# A minibinder against an alanine-rich helix of a PepSY-like domain

The binder covered one exposed helix and the loop just beyond it on its target, a putative beta-lactamase-inhibitor-like PepSY-like domain-containing protein from Bacteroidota. Every structure and outcome here is a prediction, with no affinity measurement behind it.

Target sequence: MKKIIFMLFAVTVISNTGWSQKLTADKIPATVQAAFKAKFPAATKVKWEKENKMEFEADFKFNGRKVSAGFDPNGKWLQTETEILVSALPEAVQASIKNHFANFKITDASSIQSGKKGNCFESEVKKGNESFDVLFTADGKILRQTKDTEDTHDEED

Starting minibinder, 67 residues: QLLSDEEYAEALKRIIEKAQNPGNAEEVIRELEELLKKIGSPEQQELVQEIIQIFMAQAQKEREAQQ

This is the structural model for those sequences.
């Protein structure tokens, strides 16, 4: 799973090359900690990062899956990204990949839930040295496509 | 009279959404304590107790900062 989540990329977004900072739990606002605990009560291996001034992200294990969830400083849930098997991508998304990325291999897949956009799917696809992260609707429409770089320790970004 | 799971989830969400940082941790604790009286599930009770501890730690920090 890439560390960079831009679901709420409001156009402005982006911008920030300052990647997430790892934080101990005592530096996370009490409202964010409480909102996380209420939404993911059995989460384990929780690590917190500050994605930017407006978002705290938890990376954790939940129901046997690797999950990331974002919250604003007031504890409002922003999105959840769950790693899934490639075979769990909707058939329309898999078909869209075959159509738009011929001969690329699907190397990663995630399901994304957000308060604003509903369910989306993200996949990493690779061919040789070319790599893309592609965001899809459930029916396979490409919402965004980002070329991956070799600098993977900060990608994402 | 005990809340349904759906009523519990909504009440807990509402209480947490009222919280501000800093300022009202003691009020939030009181509301969570009232919620505890209305839930019967041990799992739900344990979760609310953990959330109370989060806000108790916040209230302690606020008291220390005022000295």
């Amino acid at each position: 799973m890439k560390k960079i989540i831009f679901m709420l990329f409001a156009v402005t977004v982006i911008s920030n090359t300052g990647w997430s900072q790892k934080l101990t739990a005592d530096k996370i606002p009490a409202t964010v900690q409480a909102a996380f605990k209420a939404k993911f009560p059995a989460a384990t291996k929780v690590k917190w990062e500050k994605e930017n001034k407006m978002e705290f992200e938890a990376d954790f294990k939940f129901n046997g899956r690797k999950v990331s969830a974002g919250f604003d400083p007031n504890g409002k849930w922003l999105q959840t990204e769950t790693e899934i098997l490639v075979s769990a991508l909707p058939e329309a998304v898999q078909a869209s990949i075959k159509n738009h990325f011929a001969n690329f291999k699907i190397t990663d897949a995630s399901s994304i839930q957000s308060g604003k956009k509903g369910n989306c799917f993200e996949s990493e696809v690779k061919k040789g040295n070319e790599s893309f992260d592609v965001l899809f609707t459930a029916d396979g429409k490409i919402l965004r496509q980002t070329k991956d770089t070799e600098d993977t320790h900060d990608e994402e970004d | 009279q005990l809340l349904s799971d759906e009523e519990y989830a909504e009440a807990l969400k509402r209480i947490i959404e009222k919280a501000q940082n800093p300022g009202n941790a003691e009020e939030v604790i009181r509301e969570l304590e009232e919620l505890l009286k209305k839930i019967g599930s041990p799992e739900q009770q344990e979760l609310v107790q953990e959330i109370i501890q989060i806000f108790m730690a916040q209230a302690q920090k606020e008291r220390e900062a005022q000295q």

Target residues A30, A34, A35 and A38 formed a low, nonpolar surface, bordered by T31, Q33 and K37, with P41 in the following loop. The binder laid two helices against it. Helix 1 contributed L12, I16 and A19, and helix 3 contributed L47, E50, I51, I54, F55 and Q58. In each round, a script made one or more swaps in the parent, the best binder so far, and the variant was compared with that parent.

## The helical face around target A30 and K37

Round 1 combined I16E, Q20R, L47Y and F55L. In the parent, I16 lay against target A34 and A35, Q20 grazed T31, L47 spanned K37 and P41, and F55 covered A30, T31 and A34. The variant came out far behind in the prediction, with no reliable binding mode. A carboxylate facing alanines at position 16 is a plausible cause, though any of the four swaps could have contributed.

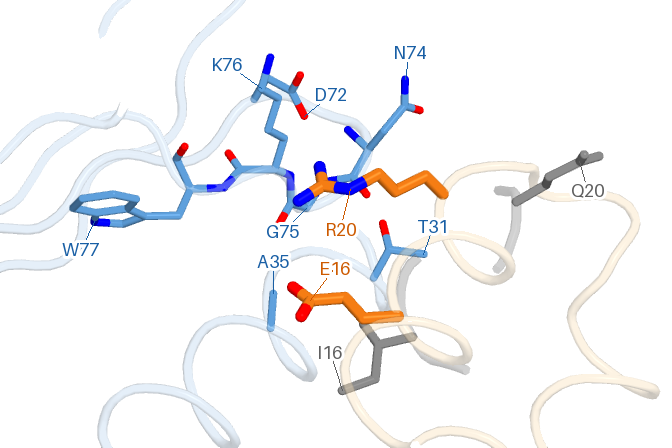
I16E and Q20R laid onto the parent's pose near target T31, A35 and N74, with old side chains in gray, new ones in orange and target residues in blue. The close-ups each come from a single predicted structure, whose polar contacts are dashed; some don't hold up in repeat predictions, and the text doesn't count them.

Round 2 brought E50Y, I54L, F55I and K61S. E50 had formed a salt bridge with target K37, I54 rested on A30 and Q33, F55 covered the patch around T31, and K61 just reached D26. This design ranked far worse and could not be placed with confidence. Both the lost charge pair and the reshaped nonpolar surface may have mattered.

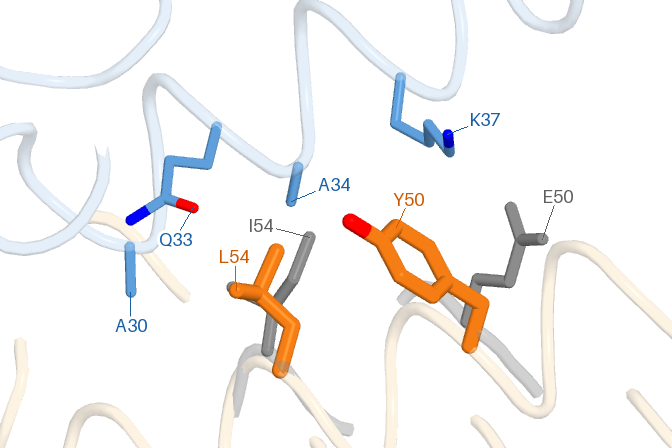
I54L and E50Y superimposed on the parent's pose, with target A30, Q33, A34 and K37.

In round 3, I54R alone replaced the isoleucine over target A30 and Q33. It was predicted to destabilize the complex severely, and no convincing pose emerged. An alanine methyl offers nothing to a charged guanidinium group, so arginine probably gave up snug packing without compensation.

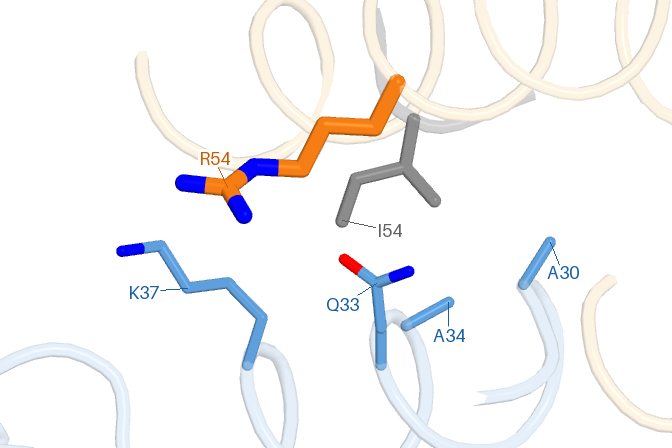
I54R overlaid on the parent's pose beside target A30, Q33, A34 and K37.

Round 4 tried L47T, at the leucine touching target K37 and P41. The variant ranked better and became the parent. Threonine kept the contact with K37 but no longer reached P41. A smaller, more polar side chain may suit this edge, but the contacts alone do not explain the gain.

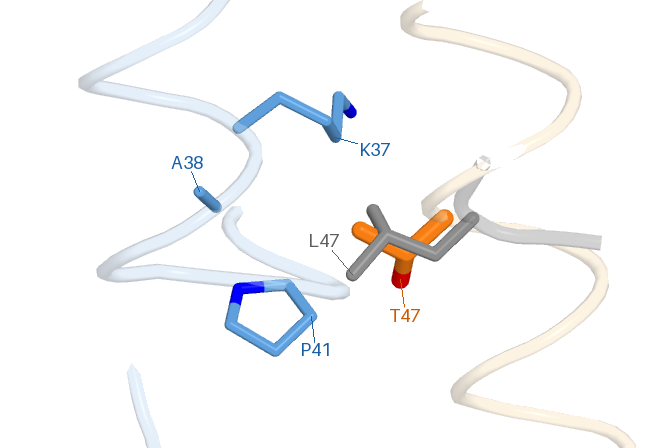
L47T beside target K37, A38 and P41.

Round 5 paired E50M, at the salt bridge to target K37, with I54Y, over A30 and Q33. Predicted binding diminished sharply, leaving no trustworthy pose. Methionine cannot pair with lysine's charge, and tyrosine may be too bulky for the isoleucine's place, but the two effects could not be separated.

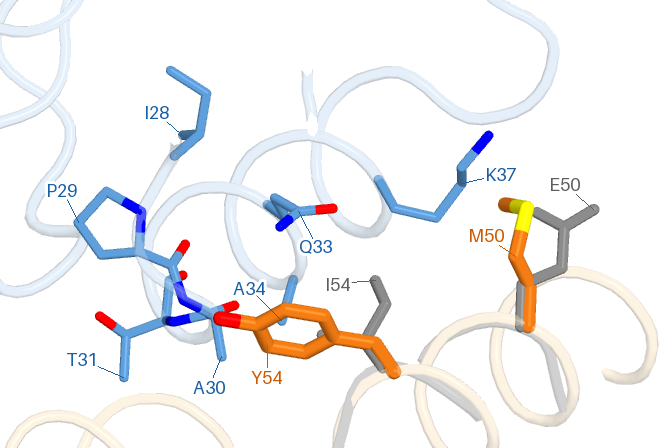
I54Y and E50M laid onto the parent's pose along target A30, Q33, A34 and K37.

In round 6, E50R changed the same partner of target K37, while F55W changed the ring over A30, T31 and A34. The pair fell far behind in the prediction, and its placement was uncertain. Arginine would be expected to repel K37, and the larger indole may have crowded the target helix.

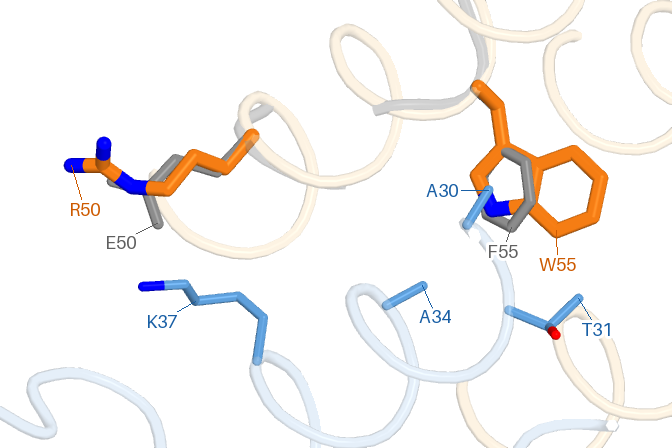
F55W and E50R on the parent's pose, facing target A30, T31, A34 and K37.

## Around target T31

Round 7 introduced Q20N and K61V. In the current parent, Q20 leaned on target N74 in a neighbouring loop, and K61 skimmed D26. The variant came out ahead in the prediction, and both swaps were carried forward. N20 packed against target T31 and N74 and hydrogen-bonded to T31 and the N74 backbone, while V61 made no lasting contact. The shorter amide seems well placed to link helix and loop, making it the likelier contributor, although it was not tested alone.

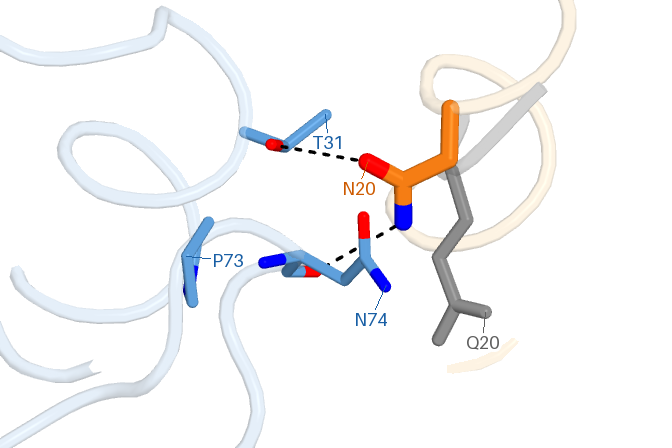
Q20N with target T31, P73 and N74.

Round 8 made the single swap I54F, again over target A30 and Q33. It ranked far worse, with no dependable model of the complex. Since phenylalanine is also hydrophobic, this position apparently depends on size and shape as well as nonpolar character.

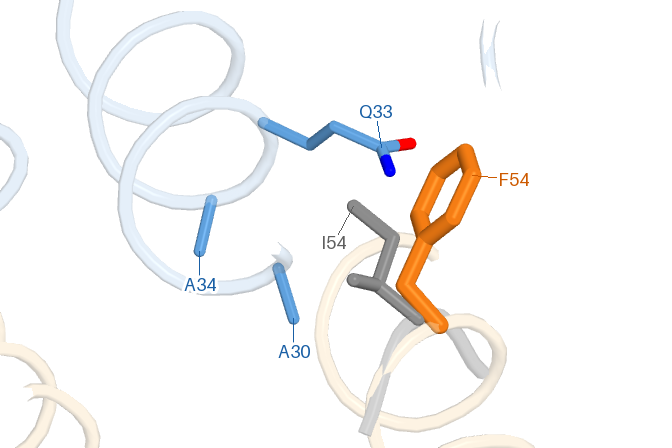
I54F superimposed on the parent's pose near target A30, Q33 and A34.

## The P41 edge and the length of binder helix 3

Round 9 combined E43Y, where the glutamate lay against target P41, with F55L, over A30, T31 and A34. Together they were predicted to diminish binding greatly, and the pose was unresolved. Leucine may cover this shallow patch less fully than a flat ring does, but the tyrosine could share the blame.

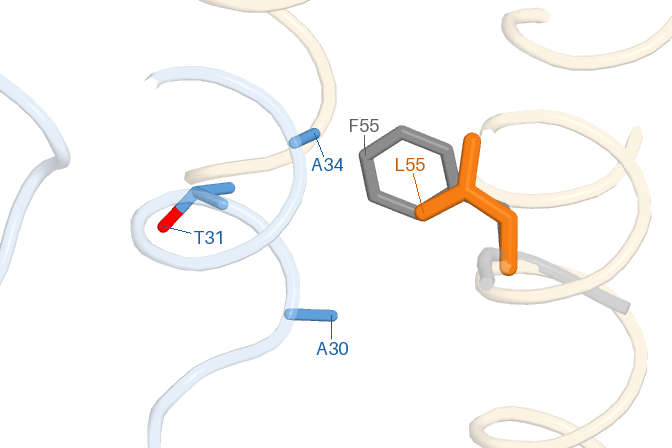
F55L overlaid on the parent's pose above target A30, T31 and A34.

In round 10, E43A and Q58L altered the residues touching target P41 and A30, respectively. The ranking hardly moved, and the parent stayed. A43 lost its hold on P41, while L58 met A30 as the glutamine had. Unless the effects cancelled, neither end of this contact strip was very demanding.

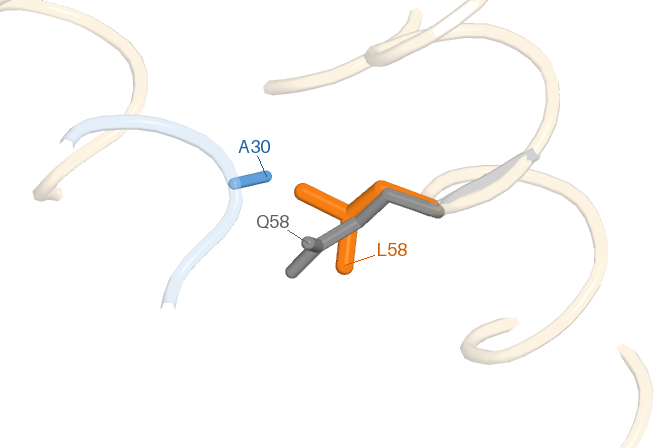
Q58L next to target A30.

Round 11 tested E43Q by itself, removing the charge beside target P41. It came out level in the prediction and was not kept. Glutamine still rested on the proline, which suggests that this contact had no need of a carboxylate.

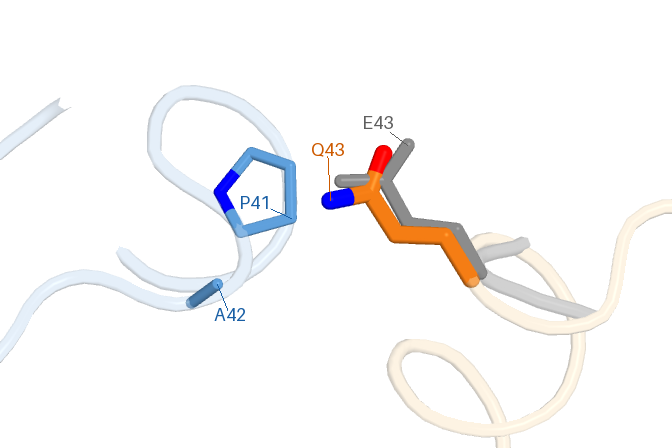
E43Q beside target P41 and A42.

## The binder's loops

Round 12 made S4N, at a loop serine with no persistent target contact. Predicted binding was essentially unchanged, so the parent was retained. The asparagine did not engage the target either, as one might expect for a polar exchange outside the interface.

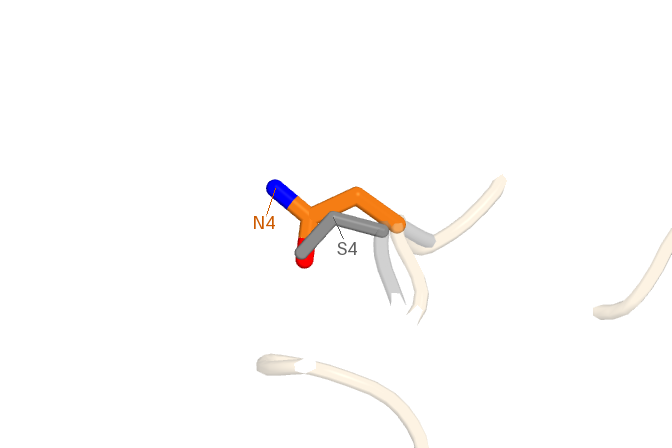
S4N, with no target residue near enough to be drawn.

In round 13, I39V shortened another loop residue that lacked a regular partner on the target. The variant ranked alongside the parent and was set aside. Valine also stayed clear of the target, and the binder apparently tolerated losing a methylene here.

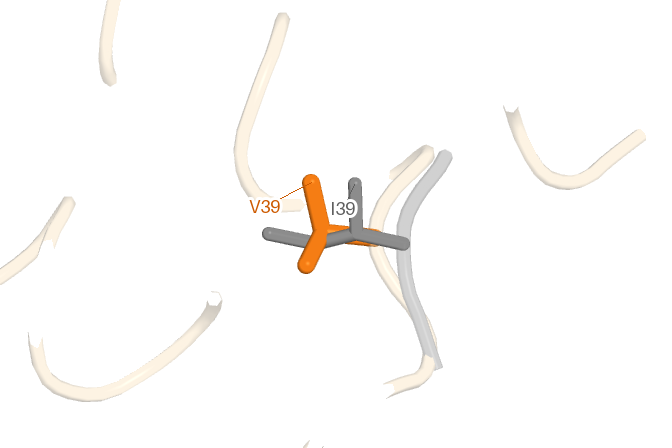
I39V, with the target too distant to appear.

## The central patch and its rim

Round 14 combined I54L, over target A30 and Q33, with F55Y, over A30, T31 and A34. These swaps were predicted to destabilize the complex substantially. L54 now lay against Q33, A34 and K37, while Y55 touched T31 and A34 and hydrogen-bonded to T31. Neither covered A30 any longer. The new hydrogen bond presumably could not repay the shifted packing, though the loss cannot be assigned to either swap alone.

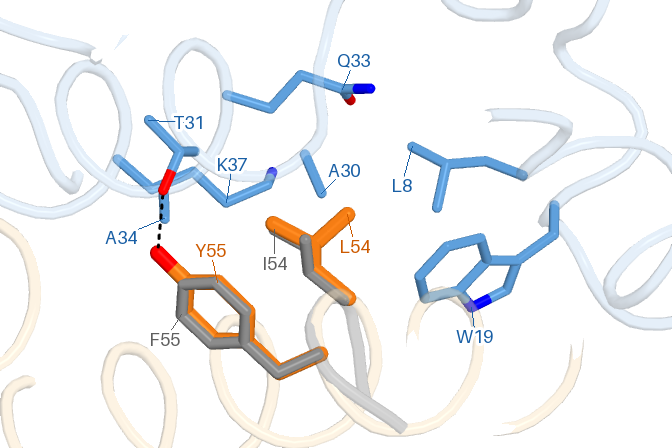
I54L and F55Y, with the parent laid onto the new pose, near target A30, T31, Q33, A34 and K37.

Round 15 brought D5E, A19G, E43Q and A57V. D5 and A57 had no stable target contacts, A19 by now only brushed target T31, and E43 rested on P41. The set was predicted to boost binding, and all four swaps passed into the new parent. G19 still brushed T31, Q43 still met P41, and E5 and V57 remained unengaged, so the contacts leave the gain unexplained. E43Q alone had made no clear difference earlier.

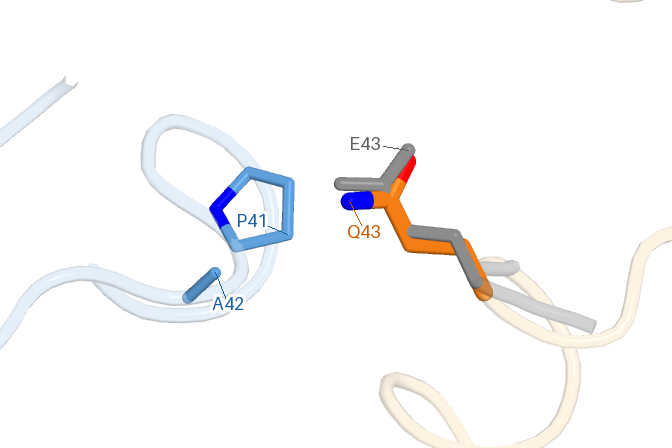
E43Q, one of the four swaps, near target P41 and A42.

Round 16 applied Q43E, restoring the charge on the residue against target P41. The prediction put it about even with the parent, which kept Q43. The glutamate no longer held steadily to P41, while binder T47 and E50 regained packing against target K37. Again, charge at position 43 seemed to matter little.

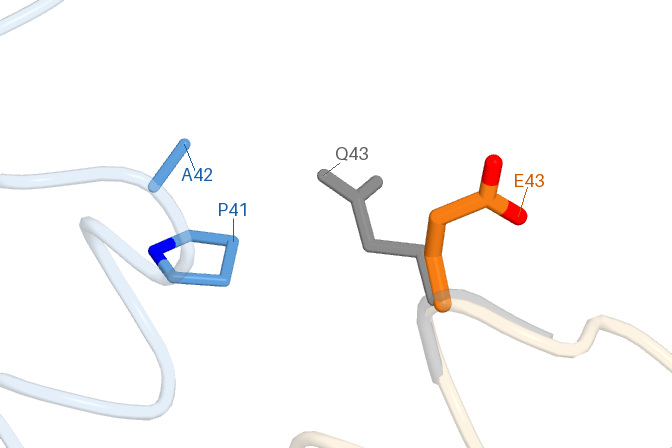
Q43E alongside target P41 and A42.

## Along binder helix 1

In round 17, L12K replaced the leucine lying on target A38. The design ranked far worse, and no credible bound arrangement was found. Lysine's charge is costly to shield from water against an alanine, and the swap may also have disturbed the binder's own helical packing.

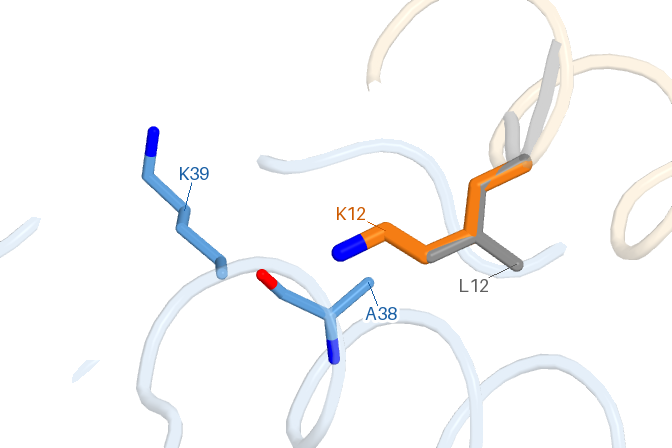
L12K laid onto the parent's pose near target A38 and K39.

Round 18 tried N20F, at the asparagine hydrogen-bonded to target T31 and the N74 backbone. It came out behind in the prediction and was dropped. The ring settled against P73 and N74, losing the T31 contact and the hydrogen bonds. Packing on the loop apparently could not replace a well-positioned amide.

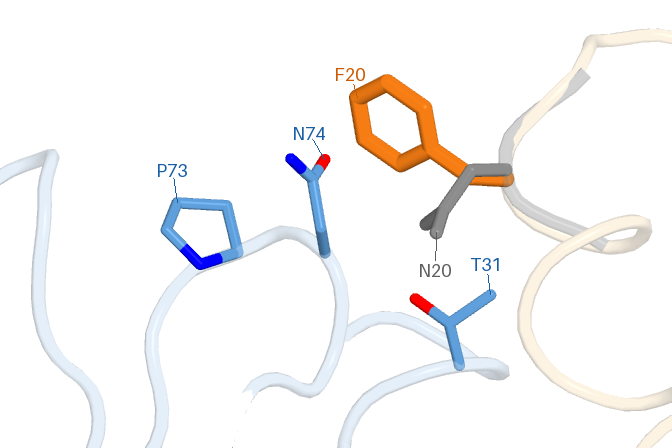
N20F beside target T31, P73 and N74.

## The whole interface

The best design was the one from round 15. It carried D5E, A19G, Q20N, E43Q, L47T, A57V and K61V, ranked far better than the start, and had a confidently predicted interface.

Final sequence: QLLSEEEYAEALKRIIEKGNNPGNAEEVIRELEELLKKIGSPQQQETVQEIIQIFMVQAQVEREAQQ

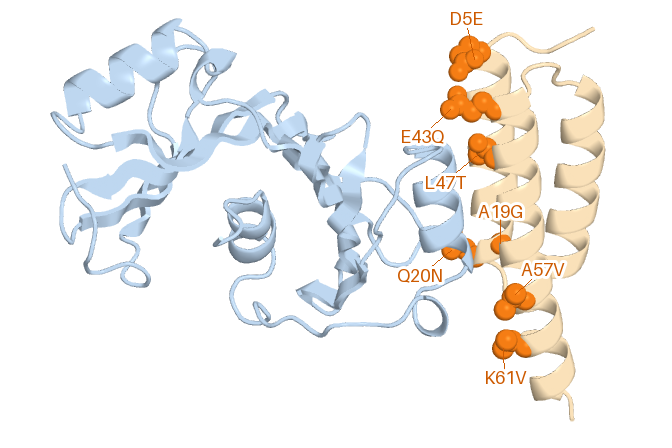
The final complex, with the target in pale blue, the binder in pale orange and side chains that differ from the start as orange spheres.

The predictions favored a closely fitted nonpolar surface over the target's alanines. Binder L12 sat on target A38, I16 on T31 and A34, I51 on A34, K37 and A38, I54 on A30 and Q33, and F55 on A30, T31 and A34. Single swaps gave the clearest support for an aliphatic residue at 12 and isoleucine at 54. Every variant that changed I16 or F55 ranked far worse, but each carried other swaps, and I51 was never varied.

Around that core, the predictions favored a short amide at binder position 20, hydrogen-bonding to target T31 and the N74 backbone. They probably also favored glutamate at 50 opposite target K37, though that residue was never changed alone. Threonine was preferred to leucine at binder position 47, while 43 accepted glutamate or glutamine and 58 appeared to tolerate leucine. The changes to avoid, by these predictions, were charges facing the alanines, an aromatic ring at 20 or 54, and even conservative reshaping of the I54 and F55 pair over target A30.